Mutations in a nanobody modelled against a polymerase beta nucleotidyltransferase domain

The target was a polymerase beta nucleotidyltransferase domain-containing protein from the Bacteroidota/Chlorobiota group.

Target sequence: MTKRKSEILSAITERLVKQFSPSKIYLFGSYAWGIPTKESDIDILILLSESIEPKARRAATAYKALRDFTDFPIDILVRTSEEFVPYSKVAATLHYKIANQGIVLYEE

Starting nanobody, numbered sequentially along the chain: QVQLQESGGGLVQAGGSLRLSCAASGNTLSLAIMGWYRQAPGKEREFVAAINNNGNANYADSVKGRFTISRDNAKNTVYLQMNSLKPEDTAVYYCASNLDLYWGQGTQVTVSS

Here is the predicted structure of the unmutated complex.
């Protein structure tokens, strides 16, 4: 039985919410503002209010939590509000594009 | 299941305007990103515009400044306002659910000189 990407993404979102208790999760990249293909990555940004861990550790935790989701490639960024919000106001940055054109998958 | 129905296509003179509509039904996540694509004779289908459920929009360079995508979330309807139309805009226009790539049947837009 082939599941649709929206259903798989809902399941991924629920698991990431359990793992991180995030303030927000964004979908970005070609699915949010471009022309996706069946080979396109799913690009996700997880926004935390705070974290004591470095970015690489957070990303590793996210990839480990999702290791059984193998239906399509997933790219994950995990950022705190302090890391995200200032750059989300600077034009021509990825964070600006995510904040203005990203799709909110979850918000507390 | 997503269902998409386009309307509003037709024949128009160059420089004219048309407004396309797409009536949509589906779950919230499937409709979170809605788009317009077009396919001209002998060409591949190309991206025109997309809009998320927060109202943020992206456009192909060839239509920026001339086309406006919008949505009415209460009616589950997506619109494409096409101004300053050129013969090069002649195509079948398709509404899409971008996440799952559901397509409507398409509506013909023909721009004459």
């Amino acid at each position: 039985m082939t599941k649709r990407k929206s259903e798989i993404l809902s399941a991924i979102t629920e698991r990431l919410v359990k793992q991180f208790s995030p303030s927000k999760i964004y979908l970005f990249g070609s699915y949010a503002w471009g022309i996706p293909t069946k080979e396109s990555d799913i690009d996700i940004l997880i926004l935390l209010s705070e974290s004591i861990e470095p970015k690489a550790r957070r990303a590793a935790t996210a990839y480990k939590a999702l290791r059984d989701f193998t239906d399509f490639p997933i790219d994950i960024l995990v950022r705190t509000s302090e890391e995200f919000v200032p750059y989300s106001k600077v034009a021509a940055t990825l964070h600006y594009k995510i904040a203005n054109q990203g799709i909110v998958l979850y918000e507390e | 299941q997503v269902q998409l129905q386009e309307s509003g296509g037709g024949l128009v003179q160059a420089g004219g305007s048309l407004r396309l509509s797409c009536a949509a039904s589906g779950n919230t996540l499937s409709l979170a990103i809605m788009g317009w694509y077009r396919q001209a004779p002998g060409k591949e289908r190309e991206f025109v515009a997309a809009i998320n459920n927060n109202g943020n929009a992206n456009y192909a360079d060839s239509v920026k400044g001339r086309f406006t995508i919008s949505r009415d979330n209460a009616k589950n309807t997506v619109y494409l306002q096409m101004n300053s139309l050129k013969p090069e805009d002649t195509a079948v226009y398709y509404c899409a659910s971008n996440l799952d790539l559901y397509w409507g049947q398409g509506t013909q837009v023909t721009v004459s000189s």

All structures and binding outcomes below were computed, and none was measured.

The first variant, N52R+N56D+N98W, was called worse than the starting design in predicted binding. The binder's CDR2 residues Asn52 and Asn56 had hydrogen-bonded to the target backbone from Asn100 to Gly102, while Asn98 in CDR3 had only grazed the target. The variant had no reliable pose, so any cost of the added charge and bulk could not be traced to one mutation.

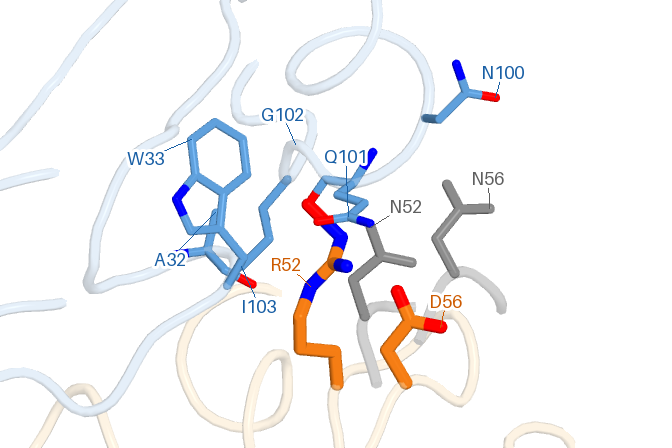
N52R and N56D near target Asn100 to Ile103, with old side chains gray, new ones orange and target residues blue. These views use one predicted model apiece and draw its polar contacts as dashes; some don't hold up in repeat predictions, and the text doesn't count them.

In a word, the prediction for I33E+N52T+L99H was worse. Binder Ile33 in CDR1 had rested on target Ile103, and binder Leu99 in CDR3 on target Ser6, Leu9 and Tyr31. The complex could not be modelled with confidence, possibly because polar groups suited these largely nonpolar contacts poorly.

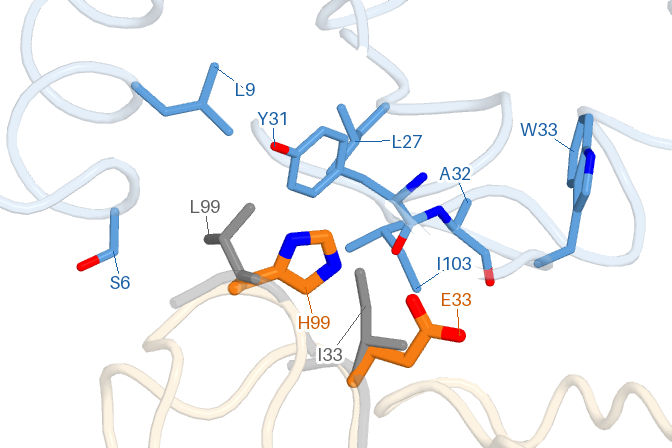
L99H and I33E overlaid on the earlier pose, with target Leu9, Tyr31 and Ile103.

N58V+L99Y was flagged for a predicted loss of affinity, and no dependable pose emerged. Valine could not reproduce the side-chain hydrogen bonding of binder Asn58, a CDR2 partner of target Gln101. Tyrosine may also have been too large for the space that binder Leu99 had filled.

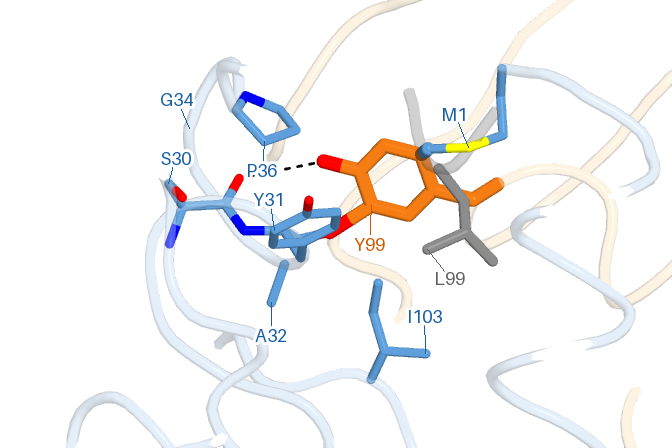
L99Y near target Tyr31, Ala32 and Pro36.

When L29F+D100N+L101F was introduced, predicted binding declined and the pose became uncertain. Binder Asp100 in CDR3 had hydrogen-bonded to target Ser6 and to the backbone of Lys5 and Ser6. Such sites near the start of a helix often favor a negative charge, which asparagine lacks, although either new phenylalanine could also have been responsible.

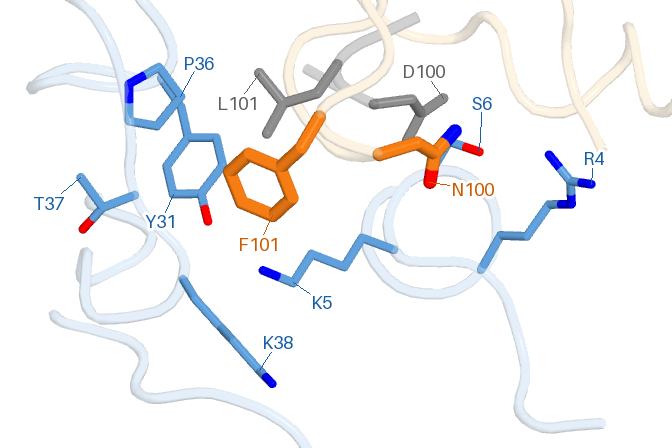
D100N and L101F near target Arg4, Lys5, Ser6 and Pro36.

The call on L29V+I33K+N52R was weaker predicted binding. The mutations shortened binder Leu29, which had lain against target Ser6 and Ser10, and put positive charges at both positions that had touched target Ile103. That nonpolar neighbor may have disfavored them, but no trustworthy pose was available to check.

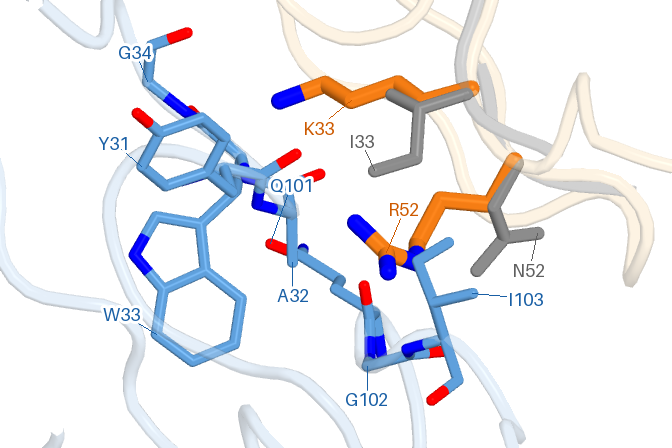
N52R and I33K overlaid on the earlier pose, with target Gln101, Gly102 and Ile103.

The one-word prediction for N52S+N56S was better, and this variant replaced the starting design as the incumbent. The asparagines' backbone hydrogen bonds disappeared, and the serines only brushed the target between Gly102 and Val104. The pose shifted: binder Leu29 reached target Glu7, and the framework residues Tyr37 and Phe47 engaged the Gly34 backbone and Trp33, respectively, while some other contacts lapsed. The smaller side chains may have allowed the whole nanobody to settle differently.

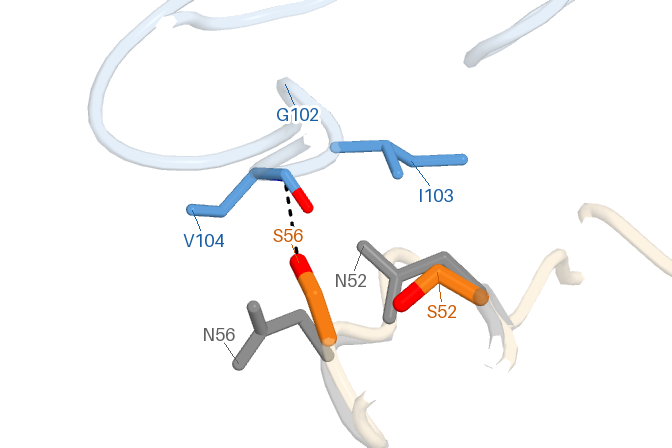
N56S and N52S near target Gly102 to Val104, with the old binder overlaid on the new pose.

S30Q+I33F+A50E drew a flag for lower predicted affinity. The nanobody adopted a different pose, in which its Gln30 hydrogen-bonded to the backbone of target Ala99 and Gly102. Binder Phe33 lay on target Ser6 and Leu9 instead of Ile103, and binder Glu50 formed a salt bridge with target Arg4. These plausible new contacts apparently did not make up for the arrangement they replaced.

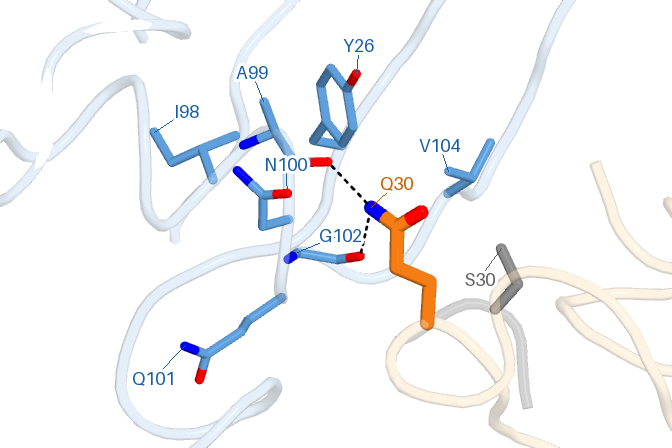
S30Q near target Ala99 to Gly102, with the old binder overlaid on the new pose.

With S56Q+N58D+L99F in the incumbent, predicted binding declined sharply, and no pose was convincing. Binder Asn58 had hydrogen-bonded to the backbone of target Ala32 and Gln101, and aspartate lacks its donor group. Crowding by glutamine at position 56 or by the ring at position 99 was also possible.

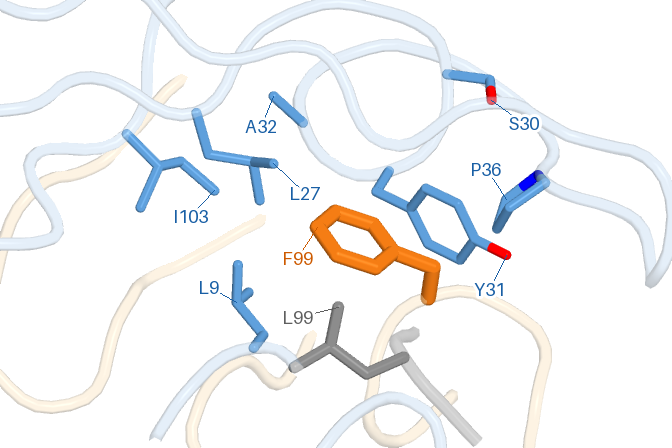
L99F overlaid on the earlier pose, with target Leu9, Leu27 and Tyr31.

N54L+N58F was called far worse in predicted binding. Binder Asn54 in CDR2 had made only glancing contact with target Val104, so the removal of the hydrogen-bonding amide at position 58 seemed the likelier cause. Without a reliable pose, the two could not be separated.

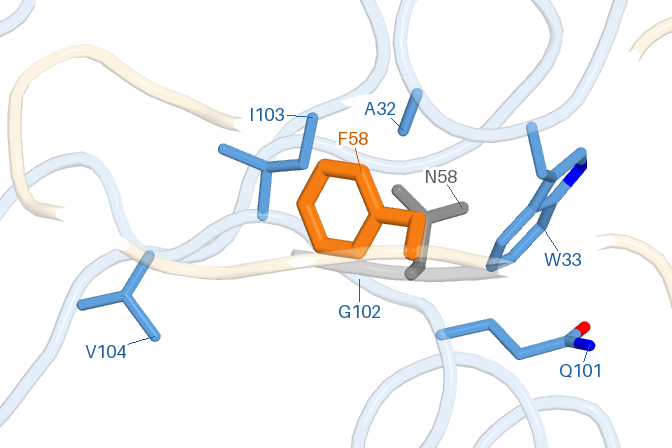
N58F overlaid on the earlier pose, with target Ala32, Trp33 and Gln101.

The prediction for L99H+Y102E came down to much worse, again with an unresolved pose. Binder Tyr102 in CDR3 had both leaned on and hydrogen-bonded to target Arg4. Glutamate could in principle pair with that arginine, but it came with the loss of the ring and with a polar histidine in the nonpolar site of binder Leu99.

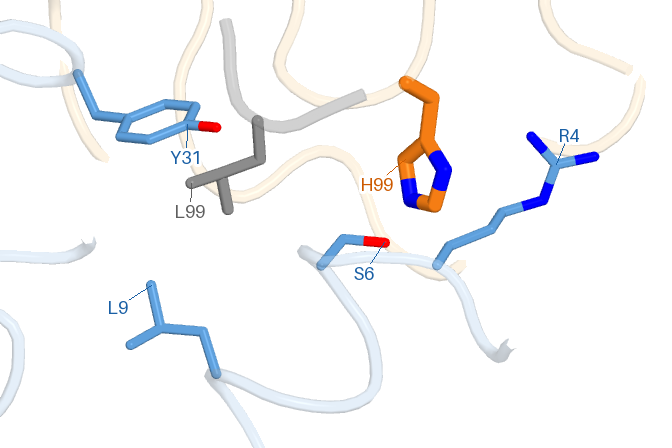
L99H overlaid on the earlier pose, with target Ser6, Leu9 and Tyr31.

S52Y+Y59A+L99Q was flagged for a large predicted loss of affinity and could not be placed confidently on the target. Binder Tyr59 had bonded to target Gln101 through its backbone, which alanine retains. Bulk at position 52 and polarity at position 99 were therefore the more obvious suspects.

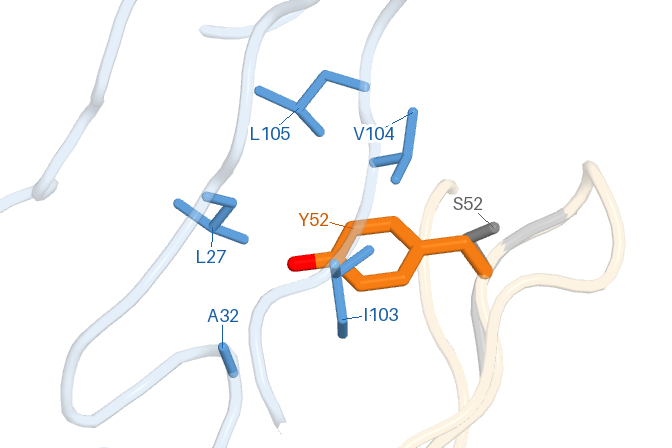
S52Y overlaid on the earlier pose, with target Ile103, Val104 and Leu105.

When L29S+A32L+I33V was introduced, predicted binding improved, and the variant became the incumbent. Binder Ala32 had made no lasting contact, whereas Leu32 packed against target Ser6, Leu9 and Leu105 and formed a backbone hydrogen bond to Ser6. Binder Val33 kept the contact with target Ile103. Binder Ser29 gave up leucine's packing on the target helix, but its backbone and that of Asn27 now bonded to target Arg4, while binder Tyr102 lost its hydrogen bond there. The new nonpolar packing plausibly helped, although no mutation in this CDR1 set was tested alone.

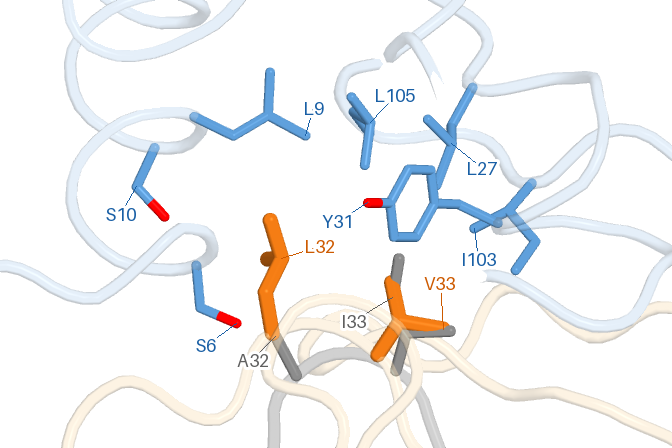
I33V and A32L near target Leu9, Ile103 and Leu105.

The call on N58R+L101F was worse predicted binding. Binder Arg58 reached target Gly102 and Ile103 and bonded to the Gly102 backbone, but lost the asparagine's bonds to the backbone of target Ala32 and Gln101. Binder Phe101 kept the leucine's contacts with target Pro36 to Lys38 and added Tyr31. The broader contact may have been worth less than the lost link between two target segments.

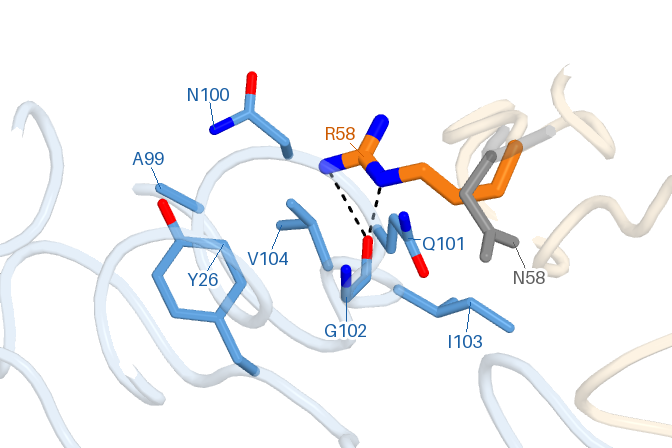
N58R near target Gln101, Gly102 and Ile103.

Summed up briefly, the prediction for S56N+N98L was far worse. In the incumbent, binder Ser56 hydrogen-bonded to the backbone of target Val104, and Asn56 kept only the packing. Binder Leu98 lost the asparagine's bond to the backbone of target Tyr31 and made little contact in return. The framework contact with target Trp33 also disappeared, suggesting a poorer fit beyond the mutated sites.

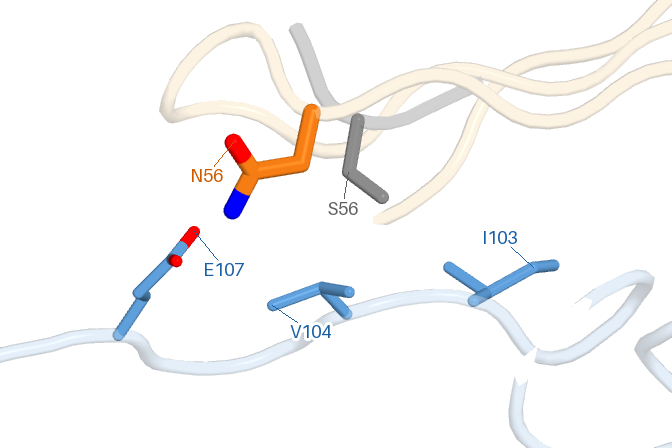
S56N near target Ile103 and Val104.

N98T+L99I+L101D was flagged for a predicted gain in affinity and became the incumbent. In CDR3, Thr98 traded the bond to the target Tyr31 backbone for packing on Pro36, so that bond was evidently dispensable. Binder Ile99 stayed on target Tyr31 but touched Lys5 and Ser6 instead of Leu9 and Ile42. Binder Asp101 lost the leucine's packing and made no persistent contact. Its charge may have complemented the basic residues nearby, but the contacts did not clearly explain the gain.

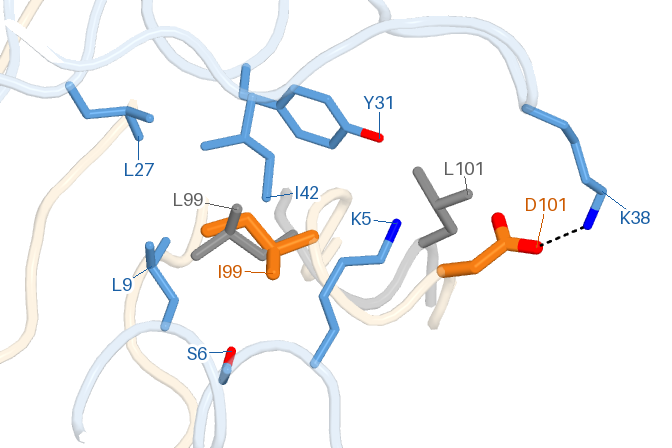
L99I and L101D near target Lys5, Ser6, Tyr31 and Lys38.

On introducing S29L+S52N+S56R, predicted binding fell steeply. The restored binder Leu29 and Asn52 packed on target Ser10 and Ile103, respectively, but Arg56 lost the serine's bond to the target Val104 backbone. CDR1 also lost its backbone hydrogen bonds to target Arg4 and Ser6. The larger side chains may have displaced both loops.

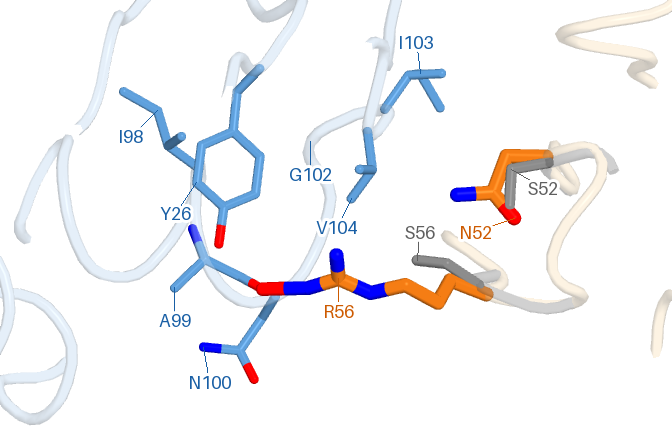
S56R and S52N near target Gly102 to Val104, with the old binder overlaid on the new pose.

N27H+S29G+S56T was called far worse in predicted binding. Binder His27 kept the backbone bond to target Arg4, but Gly29 did not, and binder Leu31 and Leu32 lost their contacts with Arg4 and Ser6, respectively. Despite its hydroxyl, binder Thr56 did not bond to target Val104. Glycine's flexibility and threonine's extra methyl group could each have disturbed the fit.

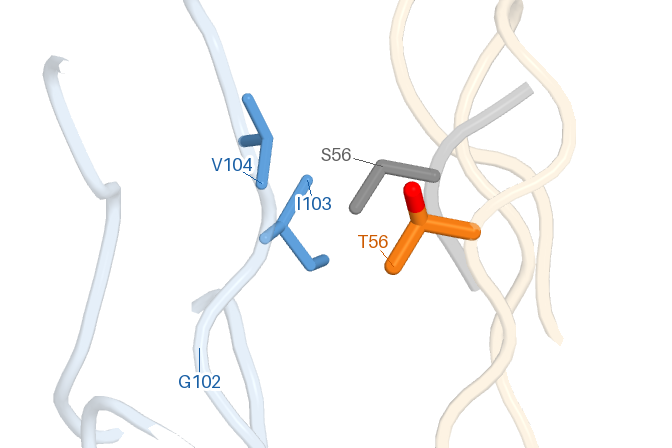
S56T near target Gly102, Ile103 and Val104.

The best design overall carried L29S+A32L+I33V+N52S+N56S+N98T+L99I+L101D. Its predicted binding was far better than that of the starting nanobody, and its interface was modelled with confidence.

Final sequence: QVQLQESGGGLVQAGGSLRLSCAASGNTSSLLVMGWYRQAPGKEREFVAAISNNGSANYADSVKGRFTISRDNAKNTVYLQMNSLKPEDTAVYYCASTIDDYWGQGTQVTVSS

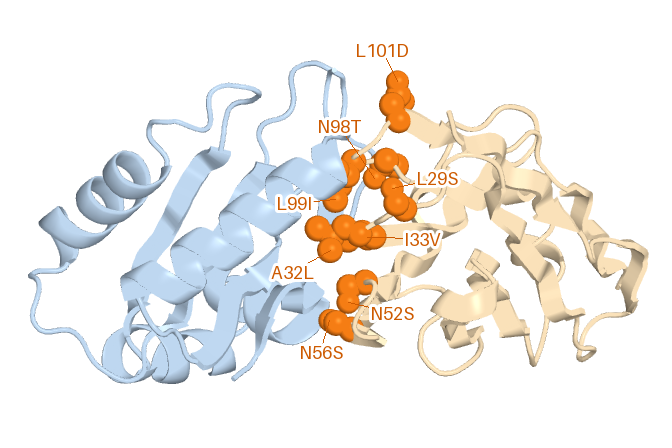
The final complex, with the target pale blue, the binder pale orange and the side chains that differ from the start as orange spheres.

Because mutations were always tested in groups, preferences at single positions remained inferences. At the target's N-terminal helix and the adjoining Arg4, the predictions favored a binder with backbone hydrogen bonds from Asn27, Ser29 and Leu32, aspartate at 100 to cap the helix, and Leu31 and Tyr102 against the arginine. They favored aliphatic side chains on the nonpolar surface: Leu32 on target Leu9 and Leu105, Val33 on Ile103, and Ile99 on Tyr31.

In CDR2, the predictions favored small serines at 52 and 56, with Asn54 and Ser56 bonding to the target Val104 backbone and Asn58 bridging target Ala32 and Gln101. The binder's Tyr37, Arg45, Phe47 and Thr98 covered the target from Trp33 to Pro36. The substitutions to avoid, seen only in variants predicted to bind less well, were charged or aromatic residues at 33, polar or aromatic residues at 99, bulky residues at 52, anything larger than serine at 56, and any replacement of Asn58.